Scientist: The binder covers a largely helical surface of human NLRP4 (NACHT, LRR and PYD domains-containing protein 4), where aromatic side chains lie beside charged ones.

The target sequence is: GSMAASFFSDFGLMWYLEELKKEEFRKFKEHLKQMTLQLELKQIPWTEVKKASREELANLLIKHYEEQQAWNITLRIFQKMDRKDLCMKVMRERTGYTKTYQAHAKQKFSRLE

The starting nanobody, numbered sequentially along its chain, is: QVQLQESGGGLVQAGGSLRLSCAASGRTSSIRYMGWFRKAPGKEREFVAAINWPSGKTYYADSVKGRFAFSRDNAKNTVYLQMNSLKPEDTAVYYCVARVRDDDSDDPSGSKDYWGQGTQVTVSS

In silico complex, binder last:
């Protein structure tokens, strides 16, 4: 057993990016550019991002940032886009991954008290 | 516009096998993906397996790779999930899903998902 991110490689990202309407997907790409700069991450060339389909972008995200970081970036962008419904859907359907992360964070905070 | 009917669930002992079926009817020509999700008591629904309908590429959750096999019968608009080496952890209601194009755009503009009623799989130790 891997971490609870069991299946959610490129398929999972693609699955949720396809729930964005055309205009929302364009905005997602713009948020991606801004957020990765703010997080000081290596930039995917804008020319590749701009022309990418939802499947192509999912592949690029995994290739450049690896699975865990690609998901963290994606969920943050969904929140910025007022698509918390997608964030909740991802968290529900990745329950094992989310529970492990939440448990780890809670343990850190309880240690500081 | 797409109706899905699952079958093949049941009770089986650990180590056993089951084969789930999902028959699609209605406007099946617009299907882009078909897949299986499952929901166990006290857990959220999680991905199990899927197929990109045009390309035939299949995807599996890590927890089922090597044990589950996805296949399809295009003539019957039916997909199958062969589940081998079943474990108690596989106990869940298994739902078939079909994702279709919402419109005729060159780029998908929001997908629409159709879900089956679910079929219970119970794996006893």
């Amino acid at each position: 057993g891997s971490m609870a991110a069991s299946f959610f490689s490129d398929f999972g990202l693609m699955w949720y990016l396809e729930e964005l309407k055309k205009e929302e997907f364009r905005k997602f790409k713009e948020h991606l550019k801004q957020m990765t700069l703010q997080l000081e991450l290596k930039q995917i060339p804008w020319t590749e991002v701009k022309k990418a389909s939802r499947e192509e972008l999912a592949n690029l995200l995994i290739k450049h940032y690896e699975e865990q970081q690609a998901w963290n970036i994606t969920l943050r962008i969904f929140q910025k886009m007022d698509r918390k419904d997608l964030c909740m859907k991802v968290m529900r359907e990745r329950t094992g991954y989310t529970k492990t992360y939440q448990a780890h964070a809670k343990q850190k905070f309880s240690r500081l008290e | 516009q797409v109706q899905l009917q699952e079958s093949g669930g049941g009770l089986v002992q650990a180590g056993g096998s089951l084969r789930l079926s999902c028959a699609a009817s209605g406007r099946t020509s617009s299907i882009r993906y078909m897949g299986w999700f499952r929901k166990a008591p006290g857990k959220e629904r999680e991905f199990v397996a899927a197929i990109n309908w045009p390309s035939g590429k299949t995807y599996y959750a890590d927890s089922v790779k090597g044990r589950f096999a996805f296949s399809r019968d295009n003539a019957k608009n039916t997909v199958y999930l062969q589940m081998n080496s079943l474990k108690p952890e596989d106990t869940a209601v298994y739902y078939c899903v079909a994702r279709v194009r919402d419109d005729d755009s060159d780029d998908p503009s929001g997908s629409k998902d159709y879900w089956g009623q679910g079929t219970q799989v119970t794996v006893s130790s």

Colleague: Every structure and binding outcome here comes from computation, not experiment.

Scientist: Does the R99M, G110M candidate enhance binding?

Colleague: No, predicted binding drops sharply. In the binder's CDR3, Arg99 rests against target Trp15, hydrogen-bonds to its backbone and forms a salt bridge with Glu19, while Gly110 only skims the target. Methionine cannot make that salt bridge, but either mutation could be responsible, and no reliable pose emerges.

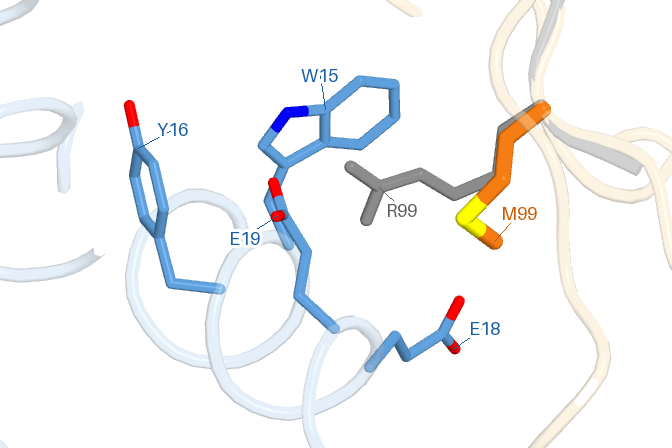
R99M overlaid on the earlier pose near Trp15 and Glu19, with the old side chain gray, the new one orange and target residues blue. Each close-up shows one of several predicted models, with close polar atoms joined by dashes; the text goes by what most predictions agree on, which may be fewer bonds.

Scientist: Does R99M with S109L and G110N improve binding?

Colleague: No, it is predicted to be far worse, with no dependable placement. Binder Ser109 only grazes target Lys21, so the shared loss of Arg99 is the likelier cause.

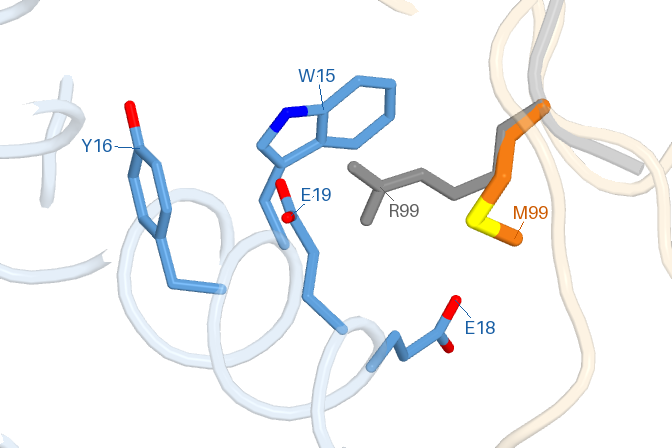
R99M overlaid on the earlier pose beside target Trp15, Glu18 and Glu19.

Scientist: Could G110W weaken the interaction?

Colleague: Unlikely; predicted binding stays similar. The tryptophan leans against target Leu20 and Lys21, while binder Asp62 loses contact with target Ser6. There seems to be room for bulk but no net benefit, so the starting design remains the current lead.

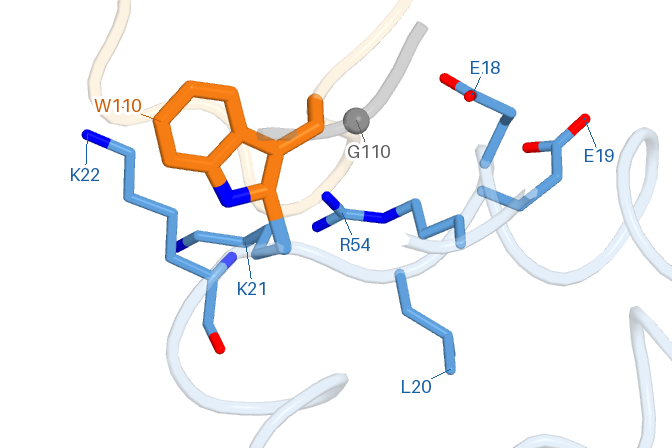
G110W beside target Leu20 and Lys21.

Scientist: Would you expect R99G to help the binder engage?

Colleague: No, I expect it to hinder engagement severely, and the pose becomes uncertain. This isolates position 99: the side chain reaching target Trp15 and Glu19 appears essential.

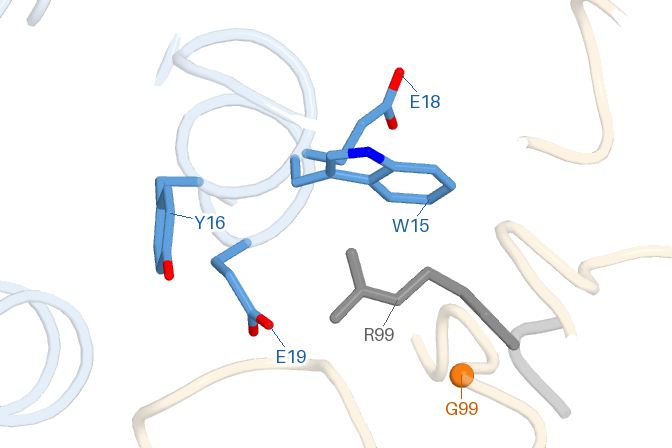
R99G near target Trp15 and Glu19.

Scientist: How does Y33R with S111G compare with the current lead?

Colleague: Its predicted affinity falls far short, with no convincing pose. Tyr33 in CDR1 lies against target Phe11, Met14, Trp15 and Glu18, and binder Ser111 shares a backbone hydrogen bond with Glu18. A charge may suit that mostly greasy patch poorly, or glycine may loosen CDR3.

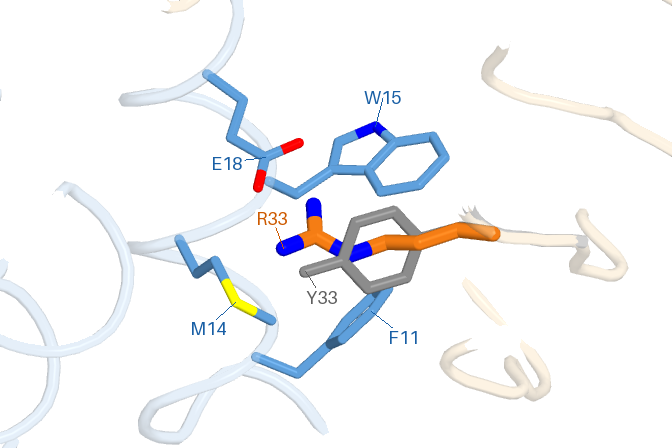
Y33R overlaid on the earlier pose near target Phe11, Met14, Trp15 and Glu18.

Scientist: Does the R99K, R101N, P108A candidate enhance binding?

Colleague: Yes, predicted binding improves, making this the current lead. Binder Lys99 keeps arginine's links to target Trp15 and Glu19 and also touches Glu18. Binder position 101 still makes no steady contact, and 108 only brushes the target. New contacts join binder Tyr60 to target Ser6 and binder Asp107 to target Lys22. No single mutation can take the credit from this comparison.

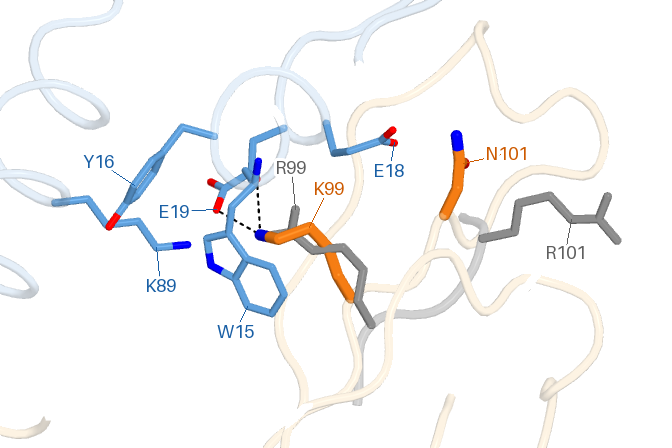
R99K and R101N, with target Trp15, Glu18, Glu19 and Lys89.

Scientist: Does reverting with K99R improve binding?

Colleague: No, modelled binding is worse, so lysine itself contributes. Arginine still pairs with target Glu19 but stops lying against Glu18. Salt bridges also vanish between binder Asp107 and target Arg54, and binder Asp113 and target Lys89. The larger head group may unsettle the loop.

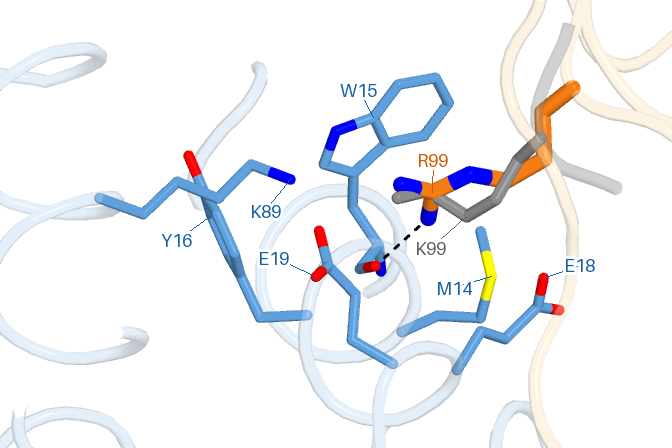
K99R beside target Trp15, Glu18, Glu19 and Lys89.

Scientist: Could D113V weaken the interaction?

Colleague: Yes, it likely weakens it greatly, and the model cannot place the binder reliably. Asp113 in CDR3 sits near the target's acidic Glu19 and Glu93 but pairs with Lys89. Valine removes both repulsion and attraction, and the attraction apparently matters more.

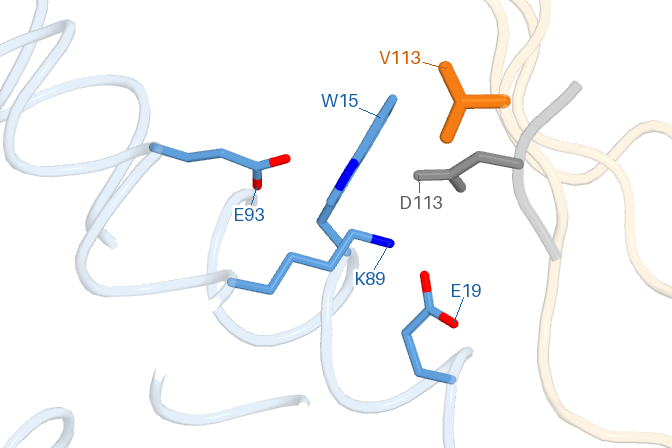
D113V near target Glu19, Lys89 and Glu93.

Scientist: Would you expect D107Y to help?

Colleague: Yes, it is predicted to help, and the current lead now carries it. This CDR3 position trades its salt bridge to target Arg54 for a ring lying against Glu18, Lys22 and Arg54. It keeps its backbone bond to Lys22 and adds a hydrogen bond to Glu18, as does binder Ser111. Covering those long side chains seems worth more than one charge pair.

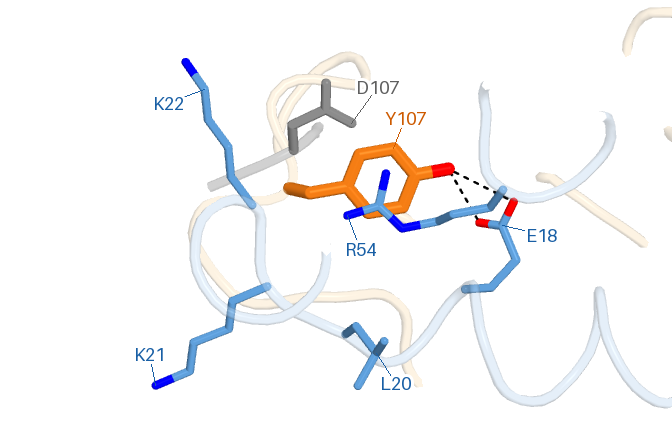
D107Y among target Glu18, Lys22 and Arg54.

Scientist: How does Y59I with S109Q compare?

Colleague: It falls far below the current lead in predicted affinity, without a trustworthy pose. Tyr59 in CDR2 rests against target Phe11, and branched isoleucine may replace its flat ring poorly, although the second mutation clouds that inference.

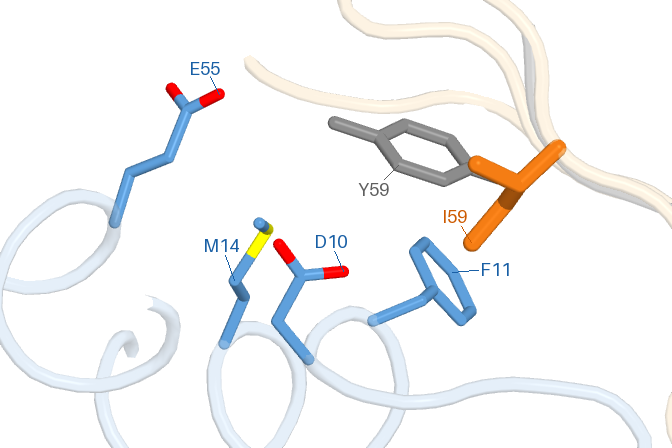
Y59I overlaid on the earlier pose near target Phe11, Met14 and Glu55.

Scientist: Does the Y59W, S109D candidate enhance binding?

Colleague: No, computed binding falls steeply, again with no settled pose. Tryptophan is aromatic too, so tyrosine's particular size or hydroxyl may matter beside target Phe11. However, both candidates also replace binder Ser109, which could be the cause.

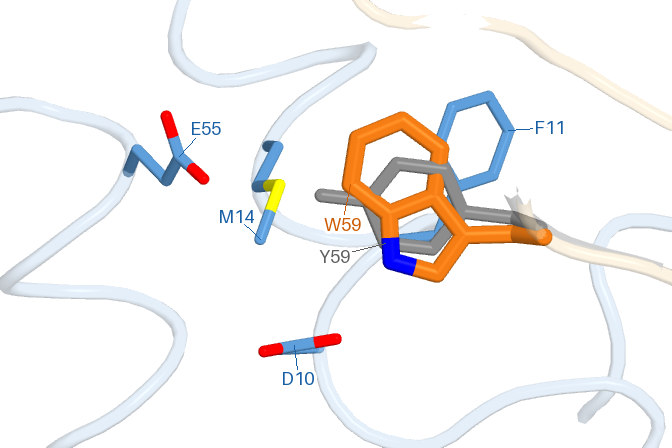
Y59W overlaid on the earlier pose near target Phe11, Met14 and Glu55.

Scientist: Does combining R32Y, Y33V and D113R improve binding?

Colleague: No, the prediction is much worse and the placement uncertain. Binder Arg32 can no longer form its salt bridge to target Glu18, position 33 shrinks, and position 113 brings positive charge toward target Lys89. That reversal is a plausible culprit, but the three cannot be separated.

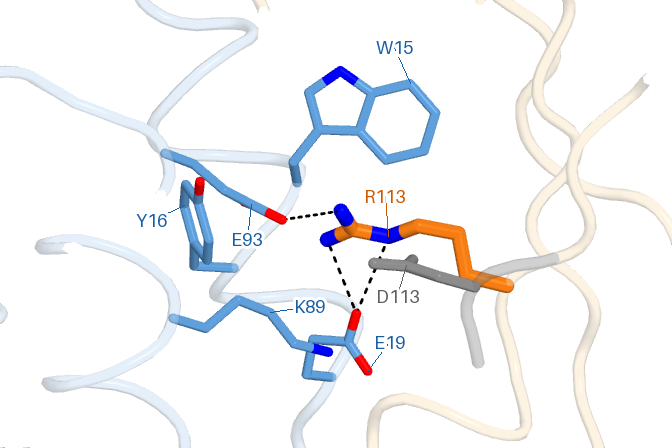
D113R near target Glu19, Lys89 and Glu93.

Scientist: Could Y107E weaken the interaction?

Colleague: Yes, it is expected to weaken it. The glutamate scarcely reaches target Arg54, tyrosine's contacts with Glu18 and Lys22 disappear, and binder Ser111 loses a hydrogen bond to Glu18. Both acids trail tyrosine here, suggesting that the ring is more useful than negative charge.

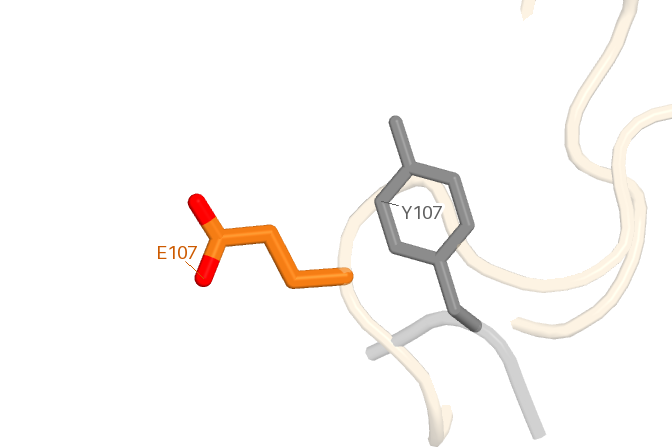
Y107E with the old binder overlaid on the new pose, and no target residue close enough to be drawn.

Scientist: Would you expect Y33V with S111Q to help?

Colleague: Yes, predicted binding improves, and both mutations join the current lead. The pose shifts. Binder Val33 still touches target Met14, Trp15 and Glu18, but leaves Phe11, which framework Phe37 now meets. Binder Gln111 makes no steady contact, giving up serine's bonds to target Glu18.

Binder Tyr107 also loses its hydrogen bond to Glu18, and binder Lys99 its bond to the target's Trp15 backbone, while binder Asn52 switches from target Glu55 to Glu18. The gain may come from the overall reseating, and neither mutation is tested alone.

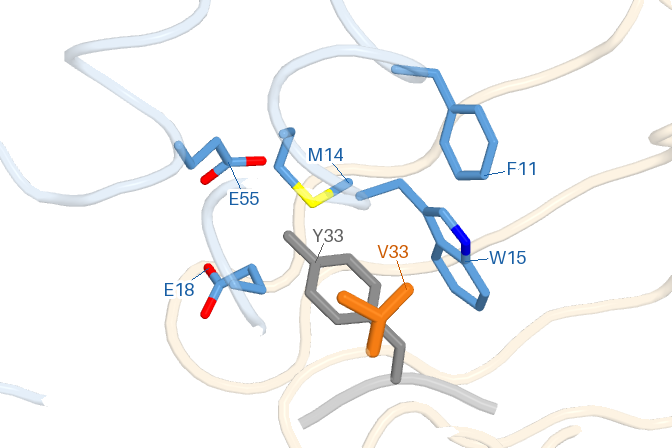
Y33V near target Phe11, Met14, Trp15 and Glu18.

Scientist: How does K99R compare in this setting?

Colleague: Its predicted affinity falls far short of the current lead. Arginine keeps lysine's contacts and even restores the hydrogen bond to the target's Trp15 backbone, though binder Asn52 loses its bond to target Glu18. The contacts do not explain so large a drop.

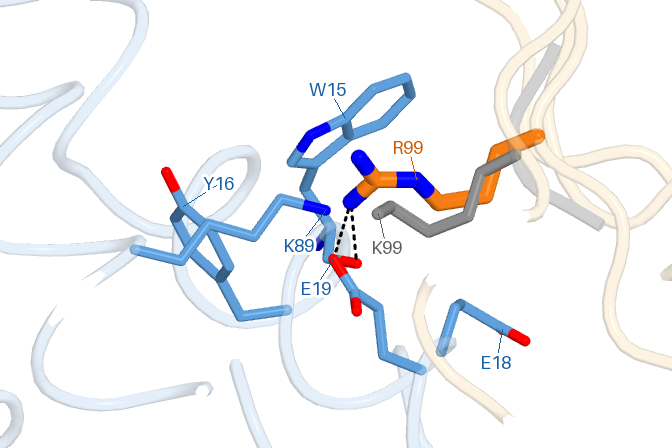
K99R beside target Trp15, Glu18, Glu19 and Lys89.

Scientist: Does the D113N candidate enhance binding?

Colleague: No, modelled binding is greatly reduced. The salt bridge to target Lys89 goes, the pose moves, and the asparagine only brushes target Phe8 and Trp15. Binder Val33, Phe37 and Asp103 lose contacts too. Asparagine nearly matches aspartate in shape, which points to charge as the requirement.

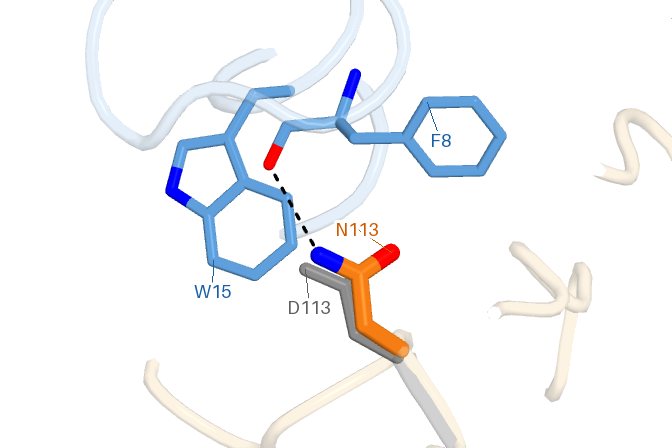
D113N with the old binder overlaid on the new pose, near target Phe8 and Trp15.

Scientist: Does D113S improve binding?

Colleague: No, it is predicted to be worse, though less drastically. Serine only skims target Trp15 and Glu19 and does not pair with Lys89. Binder Val33 and Asn52 lose contact with target Glu18, and binder Phe37 with target Phe11. Aspartate may help hold the wider interface in position.

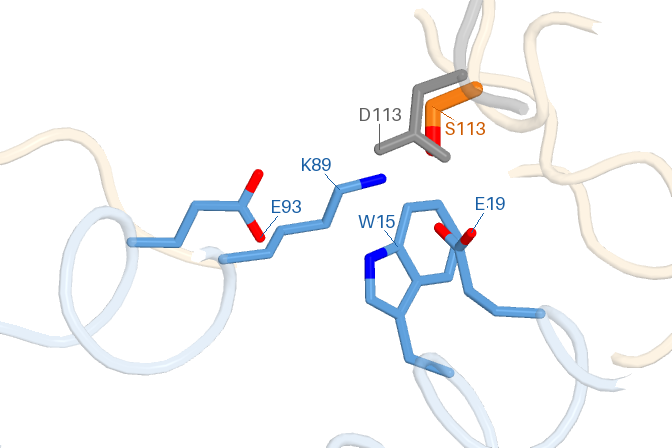
D113S near target Trp15, Glu19, Lys89 and Glu93.

Scientist: Which design comes out best overall?

Colleague: The one carrying Y33V, R99K, R101N, D107Y, P108A and S111Q, which is predicted to bind far better than the start, with a confidently modelled interface.

Its sequence is: QVQLQESGGGLVQAGGSLRLSCAASGRTSSIRVMGWFRKAPGKEREFVAAINWPSGKTYYADSVKGRFAFSRDNAKNTVYLQMNSLKPEDTAVYYCVAKVNDDDSDYASGQKDYWGQGTQVTVSS

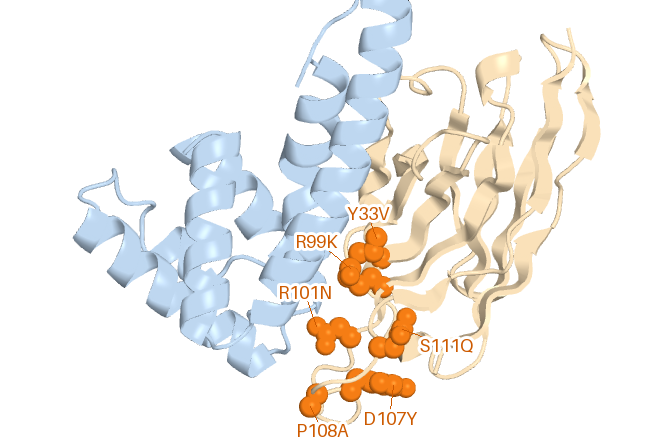
The final complex, with the target pale blue, the binder pale orange and side chains that differ from the start as orange spheres.

Scientist: What does this target want from a binder?

Colleague: The predictions favor a nonpolar cover over target Phe11, Met14 and Trp15, supplied by binder Val33, Phe37, Phe47, Ala50, Tyr59 and Val97. Around it they favor matched charges: binder Lys99 with target Glu19, binder Asp113 with target Lys89, binder Arg32 with target Glu18, and binder Asp103 with target Arg54. Hydrogen bonds complete the rim, from binder Ser55 and Tyr59 to target Glu55, and from binder Asn101 to the target's Glu18 and Leu20 backbone. Tyrosine beats both acids at binder position 107, although it is not among the main contacts in the final pose.

The predictions argue most clearly against replacing the binder's Lys99, even with arginine, or removing the charge at Asp113. Changing Tyr59 and Ser109 together also looks risky, and bulk at position 110 brings no evident gain.